The target is a HicA family toxin from an Enterococcus type II toxin-antitoxin system: MVKNDKLYDKIKRSPNNTSFIDLKKLLEYYGFIVKNRTGGSHYTVTHPKIDFPIKPLAKHSPVKRPYVKDFLNWIDEVKED

The starting binder is an antibody Fv: VH: EVKLEESGGGLVQPGGSMKLSCAASGFKFSYHEMDWVRQSPEKGLEWVAEINTEAFDYAIHYAESVKGRFTVSRDDSKSSVYLQMNSLRAEDTGIYYCSGHAFKYWGQGTLVTVSA VL: QVVLTQSPGIMSASPGEKVTITCSASSSVDYMYWFQQKPGTSPKLWIYSTSNLMSGVPARFRGSGSGTSYSLTISRMEAEDAATYYCQQLHIFPLTFGGGTKLEIK

This is the structural model for those sequences.
Amino acid sequence: MVKNDKLYDKIKRSPNNTSFIDLKKLLEYYGFIVKNRTGGSHYTVTHPKIDFPIKPLAKHSPVKRPYVKDFLNWIDEVKED
Amino acid sequence: EVKLEESGGGLVQPGGSMKLSCAASGFKFSYHEMDWVRQSPEKGLEWVAEINTEAFDYAIHYAESVKGRFTVSRDDSKSSVYLQMNSLRAEDTGIYYCSGHAFKYWGQGTLVTVSA
Amino acid sequence: QVVLTQSPGIMSASPGEKVTITCSASSSVDYMYWFQQKPGTSPKLWIYSTSNLMSGVPARFRGSGSGTSYSLTISRMEAEDAATYYCQQLHIFPLTFGGGTKLEIK
Repeated sequence: MVKNDKLYDKIKRSPNNTSFIDLKKLLEYYGFIVKNRTGGSHYTVTHPKIDFPIKPLAKHSPVKRPYVKDFLNWIDEVKED
Repeated sequence: EVKLEESGGGLVQPGGSMKLSCAASGFKFSYHEMDWVRQSPEKGLEWVAEINTEAFDYAIHYAESVKGRFTVSRDDSKSSVYLQMNSLRAEDTGIYYCSGHAFKYWGQGTLVTVSA
Repeated sequence: QVVLTQSPGIMSASPGEKVTITCSASSSVDYMYWFQQKPGTSPKLWIYSTSNLMSGVPARFRGSGSGTSYSLTISRMEAEDAATYYCQQLHIFPLTFGGGTKLEIK
């Protein structure tokens, strides 16, 4: 979808300014499951189709840059598939 | 080929103890949370416990019915997950499955029978 | 905890018949997961995140729903679809399954 390609490009160009909500939207578009099973401040991120390591995602904006970059790399894995 | 193989089940008296093992291969074991699920004719499928990865400090969650009696653990170097079951009751009888990657992968199960 | 109530508990269907199995949650969940189990085998993840079919699942299967009301539909029953189907929520701990629906072929 063109809209989500634009969100991907936005985040990739400026990872330091990525909101939790935007990253969650992008992840879900690419089939990642983002859940808060404990009710706390951290979400779990999984993917049913790739051997993606389950990862925490803190509910904070902006998301820390290393986490954004790591998630973008995994989104790239899904996009190549 | 992904493979999960449970072992350690058998017959045990009420109040007894038993340790189940699950050996995994064919996927990156350390990437995924692992769960124990049991099944009986009376209750169907019942989630028992989950242990998460190092990234979550190996966080553990239990079903209320087993909390305080069961201990889940994992050894990433052996690609294995374990369930120590203490103070066993008749209601714990069932087939015990290990499952991984958000219930995508399942073993064939090991039977635990708690009977006087 | 979130209680999942499946309906019906058991049913029979003739080949070609449309089948609908429902799963009602005691409180809202984000998604529903469905498992197929045949006698003597382990459960298989069949439908994930409400509506996505796992690889190898026939296109006659459909998952739908939101909130507290979810369903699994088979557009045209086939003999191989006879099995027990379970719904599951992964929304919040403790994780819970429905009681199962045993689907038989007439």

Binder residues carry H: or L: for the heavy or light chain and are numbered sequentially along each; residues without a prefix are the target's. All structures and binding effects here come from computational prediction, not from experiment.

The site takes in a strand and loop bearing the basic Lys35 and Arg37, and the stretch from Thr44 to Pro56. At the start, L:Asp30 and H:Glu50 pair with Lys35 and Arg37 respectively, with CDR-L3 alongside. CDR-H1 lies along Asp51 to Ile54, CDR-H2 covers Ile54 and Pro56, and CDR-H3 and the framework residue L:Tyr48 meet the loop around Pro48.

Under the first mutation, H:Y31K, interaction with the target is predicted to be strongly disfavoured. H:Tyr31, in CDR-H1, rests against Asp51 and Pro53 and shares a main-chain hydrogen bond with Ile54. The lysine candidate cannot be placed reliably, so its contacts are unknown, though added positive charge may suit this rather basic site poorly.

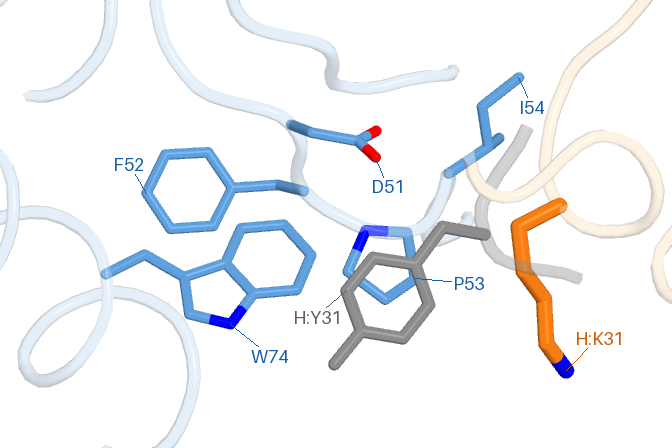
H:Y31K near Asp51, Pro53 and Ile54, with the old side chain gray, the new one orange and target residues blue. These views use one predicted model apiece and draw its polar contacts as dashes; only those that persist from model to model count as bonds in the text.

Assuming the starting binder acquires H:F56L/H:A102T, the modelled complex is more stable. In CDR-H2, leucine keeps the phenylalanine's contacts with Thr44, Ile54 and Pro56 but lets go of Lys55. In CDR-H3, threonine grazes Ile33, Arg37 and Thr46, where alanine had no lasting partner, and L:Tyr48 also picks up Gly31. Either mutation could be responsible, and both go forward in the best design so far.

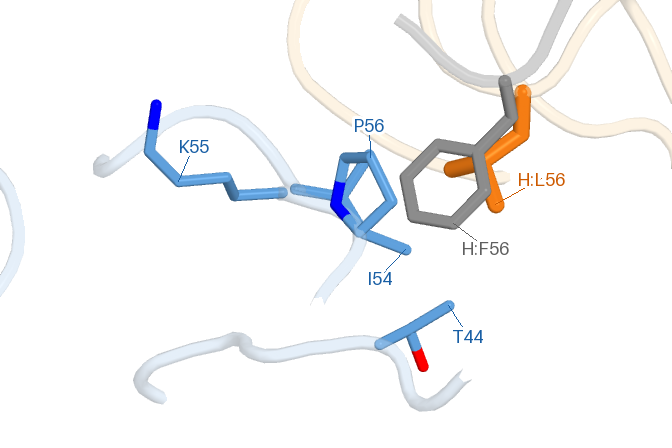
H:F56L among Thr44, Ile54, Lys55 and Pro56.

For H:Y31N/L:Y48R, predicted affinity is far lower than for the best design so far. The candidate loses the CDR-H1 ring on Asp51 and Pro53 together with the framework ring on Gly31, Pro48 and Lys49. Arginine near Lys49 could be repelled, but with no trustworthy pose and both changes made at once, the cause stays open.

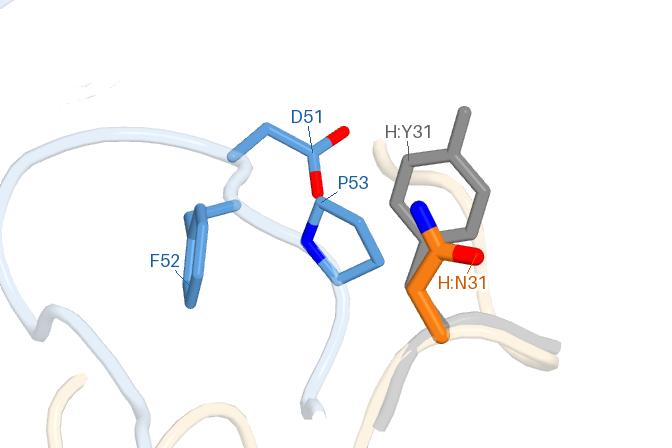
H:Y31N beside Asp51, Phe52 and Pro53.

Carrying L:L95A, the binder is expected to bind more readily. This CDR-L3 leucine only brushes Arg37, and alanine makes no persistent contact, so the benefit is probably indirect, with a smaller side chain letting its neighbours resettle. H:Glu50 switches from Arg37 to Lys35, H:Glu33 joins it there, H:Leu56 trades Thr44 for Arg37, and H:Lys28 loses its backbone hydrogen bond to Asp51. The mutation is kept.

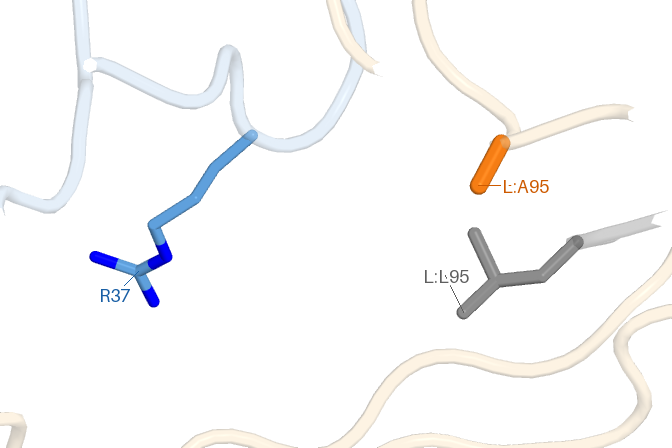
L:L95A and the target's Arg37.

With H:K104M, the computed interaction is essentially unaffected. The CDR-H3 lysine leans on Pro48 and hydrogen-bonds to its backbone, whereas methionine keeps only the packing. New contacts from H:His101 to the Ile50 backbone and from H:Leu56 to Thr44 may compensate. The lysine stays.

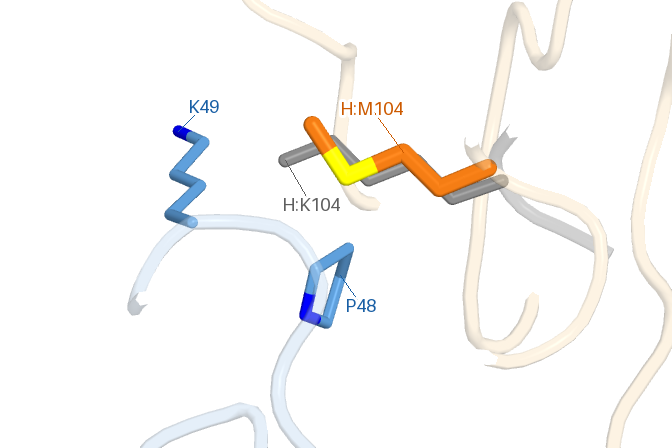
H:K104M next to Pro48 and Lys49.

If the binder takes on L:Y48L, the complex is predicted to be less stable. Leucine still touches Gly31 and Pro48 but misses Lys49, which the tyrosine reaches. Elsewhere H:Leu56 leaves Arg37 and the L:Phe93 backbone bonds to Asn36. The broad ring seems to cover this surface better than a short, branched side chain.

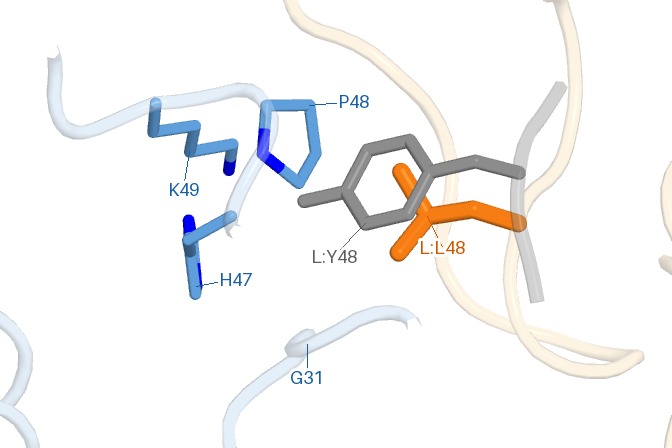
L:Y48L with Gly31, His47, Pro48 and Lys49.

Candidate L:H91T has a computed affinity similar to that of the best design so far. Histidine and threonine alike merely skim Asn36 from CDR-L3, so little appears to depend on this side chain. H:Leu56 regains Thr44, but the mutation is not adopted.

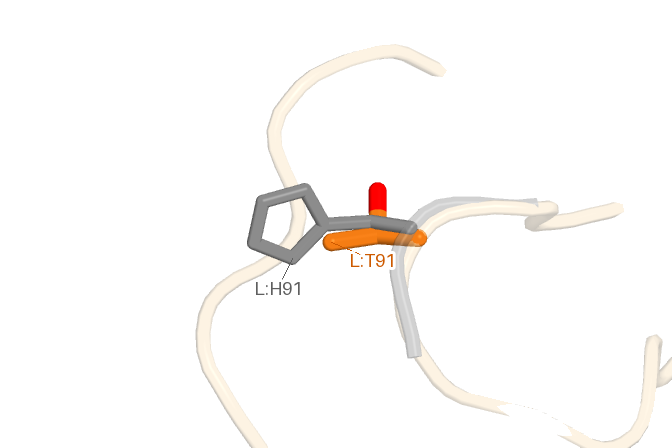
L:H91T, with no target residue near enough to draw.

Given L:L53V, the binder is expected to bind as before. This CDR-L2 residue hydrogen-bonds to Lys49 through its backbone, which valine can do just as leucine does. Leucine remains.

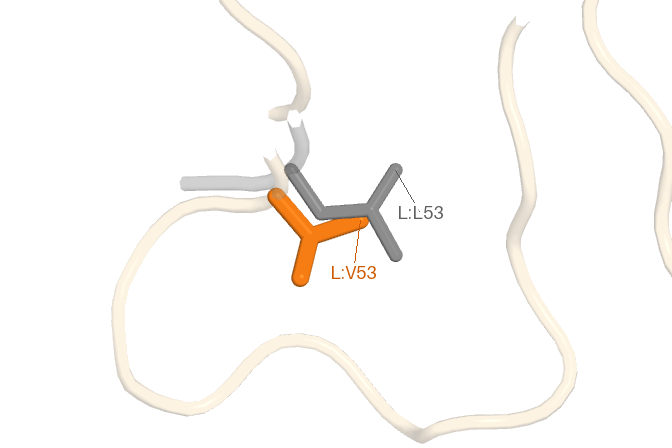
L:L53V, with the target out of drawing range.

Under L:L90E, the modelled interaction is disfavoured. The CDR-L3 leucine lies against Lys35 and makes a main-chain hydrogen bond with Asn36. Glutamate keeps the packing and adds a salt bridge to Lys35, but the hydrogen bond goes. H:Glu50 moves from Lys35 to Arg37, which H:Glu33 also engages, while H:Leu56 loses Arg37 and L:Phe93 loses Thr38. Lys35 already has acidic partners, and another probably displaces more than it adds.

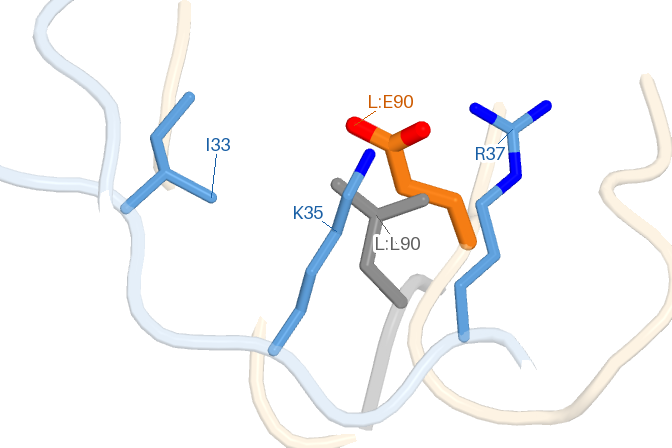
L:L90E facing Ile33, Lys35 and Arg37.

Assuming H:H32R is introduced, the predicted complex is about as stable as before. In CDR-H1, the histidine's hydrogen bond and packing with Asp51 give way to a salt bridge, plus a hydrogen bond to the Phe52 backbone. H:Lys28 also pairs with Asp51, but L:Tyr48 and L:Leu53 both release Lys49. Gains and losses appear to cancel, and histidine is retained.

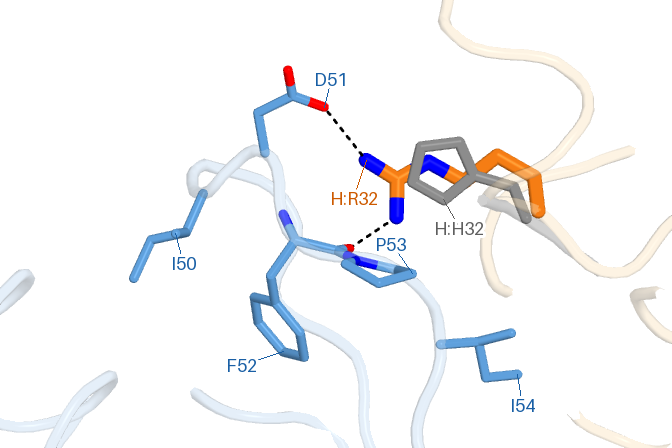
H:H32R along the loop from Ile50 to Ile54.

For L:L53M, expected affinity is similar to that of the best design so far. The backbone hydrogen bond to Lys49 survives, as it does with valine, suggesting that the choice among these hydrophobic side chains matters little. The candidate is set aside.

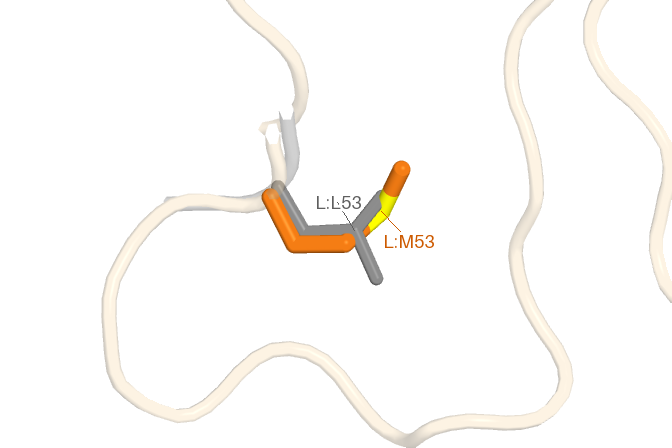
L:L53M, with no target residue close enough to show.

Bearing H:E33Q/L:Y48G, the binder is predicted to bind far less readily. Glutamine in CDR-H1 gives up the salt bridge to Lys35 and only glances off Lys35, Arg37 and Ile54. Glycine abandons the tyrosine's contacts with Gly31, Pro48 and Lys49. Both losses are plausibly costly, but their shares cannot be separated.

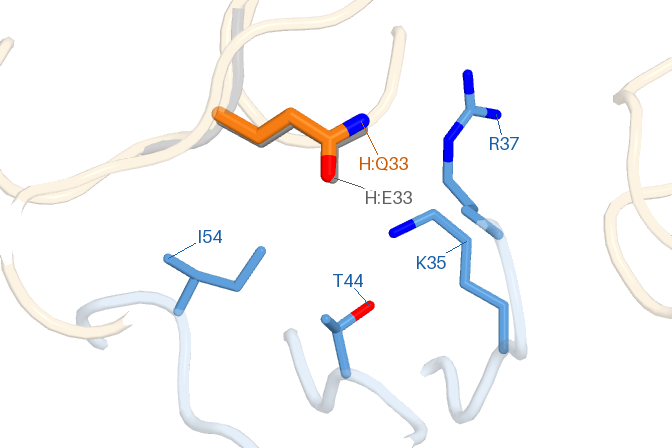
H:E33Q near Lys35, Arg37, Thr44 and Ile54.

With L:Y48D alone, the computed interaction is strongly disfavoured. Aspartate holds on to Pro48, loses Gly31 and Lys49, and forms no salt bridge with that lysine. Taken with the milder loss for leucine, this suggests that the position needs a large, mostly nonpolar face, and that a partly buried carboxylate is expensive.

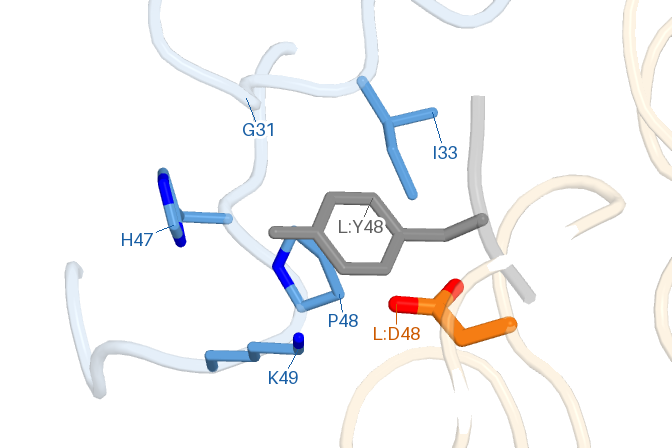
L:Y48D with Gly31, Ile33, Pro48 and Lys49.

If the binder acquires H:L56D, the modelled complex is much less stable. The leucine sits against Arg37, Ile54 and Pro56. Aspartate keeps Pro56 and forms a salt bridge with Arg37 but drops Ile54, and H:His32 stops packing against Asp51. The ion pair apparently cannot repay the lost hydrophobic contact.

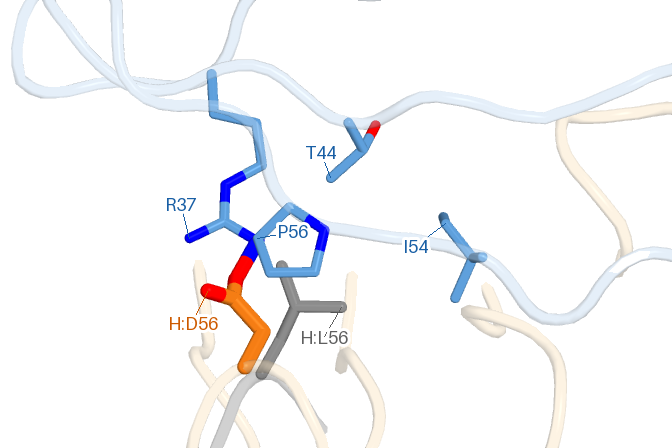
H:L56D among Arg37, Thr44, Ile54 and Pro56.

Candidate L:S55P comes out level with the best design so far in predicted affinity. Proline in CDR-L2 settles against Lys49, which serine hardly reaches, and H:Thr102 meets Thr46. The hydrogen bond from L:Leu53 to Lys49 is lost, perhaps offsetting these gains, and proline is not taken up.

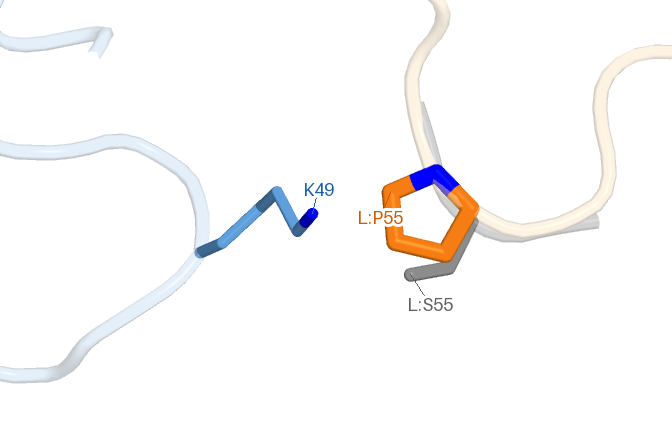
L:S55P beside Lys49.

With L:S55G instead, the binder is again expected to bind as before. Glycine has the same faint contact with Lys49 as serine. H:Leu56 reaches Thr44 and L:His91 bonds to the Val34 backbone, with no clear net benefit, so serine stays.

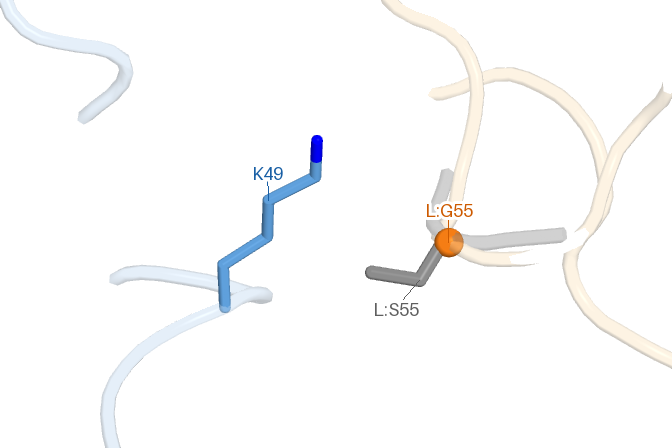
L:S55G and the nearby Lys49.

Under L:D30V, the predicted interaction is largely unaffected. By now this CDR-L1 aspartate pairs with Lys24 but also lies close to the like-charged Glu28, and valine engages neither. Removing an attraction and a repulsion together may be an even trade. H:Thr102 gains Ile33, L:Leu53 loses its bond to Lys49, and the candidate goes no further.

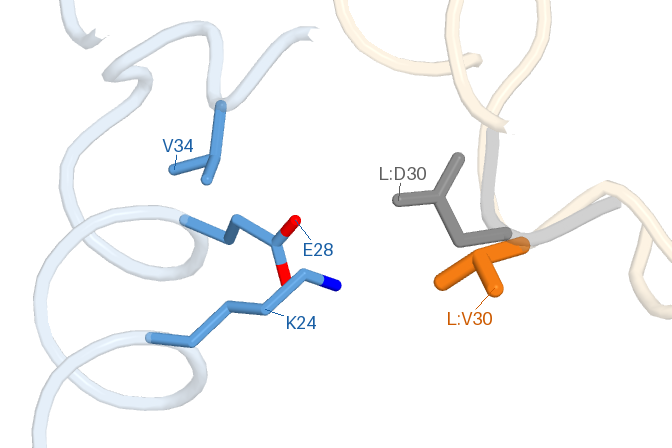
L:D30V near Lys24, Glu28 and Val34.

Assuming the binder acquires H:Y31D, the computed complex is more stable, and the mutation is kept. Aspartate preserves the tyrosine's packing on Pro53 and its main-chain bond with Ile54, so the ring is dispensable. H:His101 takes over hydrogen bonding to Asp51 from H:His32, H:Leu56 regains Thr44, and L:Asp30 no longer sits close to Glu28. The aspartate's own contacts do not explain the gain. A general preference for negative charge here would fit the lysine result, although that comes from an earlier background and asparagine is never tested alone.

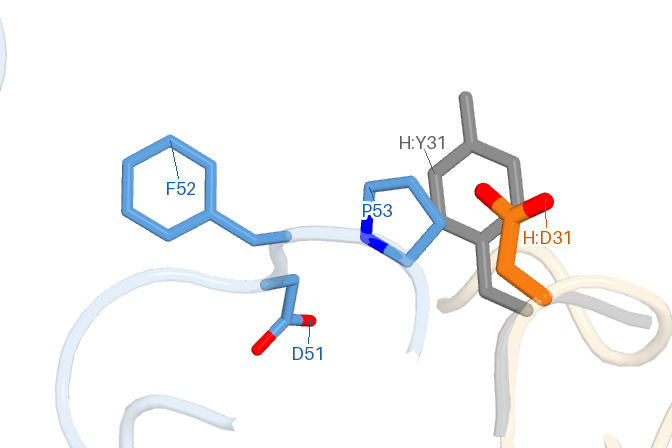
H:Y31D beside Asp51, Phe52 and Pro53.

The best design overall combines H:Y31D/H:F56L/H:A102T/L:L95A and is predicted to bind far better than the start: VH: EVKLEESGGGLVQPGGSMKLSCAASGFKFSDHEMDWVRQSPEKGLEWVAEINTEALDYAIHYAESVKGRFTVSRDDSKSSVYLQMNSLRAEDTGIYYCSGHTFKYWGQGTLVTVSA VL: QVVLTQSPGIMSASPGEKVTITCSASSSVDYMYWFQQKPGTSPKLWIYSTSNLMSGVPARFRGSGSGTSYSLTISRMEAEDAATYYCQQLHIFPATFGGGTKLEIK

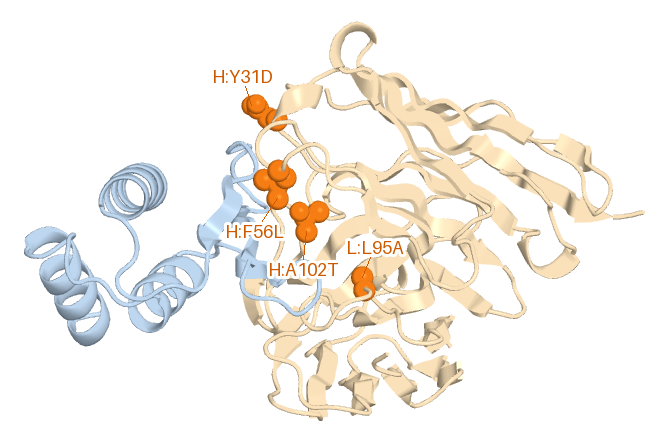
The final complex, with the target pale blue, the binder pale orange and the side chains that differ from the start as orange spheres.

The predictions favour a binder that covers the target's nonpolar patches and meets Lys35 with acidic side chains. L:Tyr48 spans Gly31, Pro48 and Lys49, and every candidate replacing it fares worse. H:56 wants a hydrophobic side chain by Thr44 and Pro56, here a leucine introduced together with H:Thr102. Aspartate is to be avoided at both L:48 and H:56. H:Glu33 and H:Glu50 pair with Lys35, an arrangement that appears with a small residue at L:95, while L:90 does better as leucine than as a further acid.

At H:31 the models favour aspartate, with the main-chain bond to Ile54 intact, and strongly disfavour lysine. H:His101 engages the His47 backbone and Asp51, though it is never varied. H:32, H:104, L:30, L:53, L:55 and L:91 tolerate the substitutions tried without clear gain. A new salt bridge is no guarantee of better predicted binding to this target, especially when it costs existing packing or a main-chain hydrogen bond.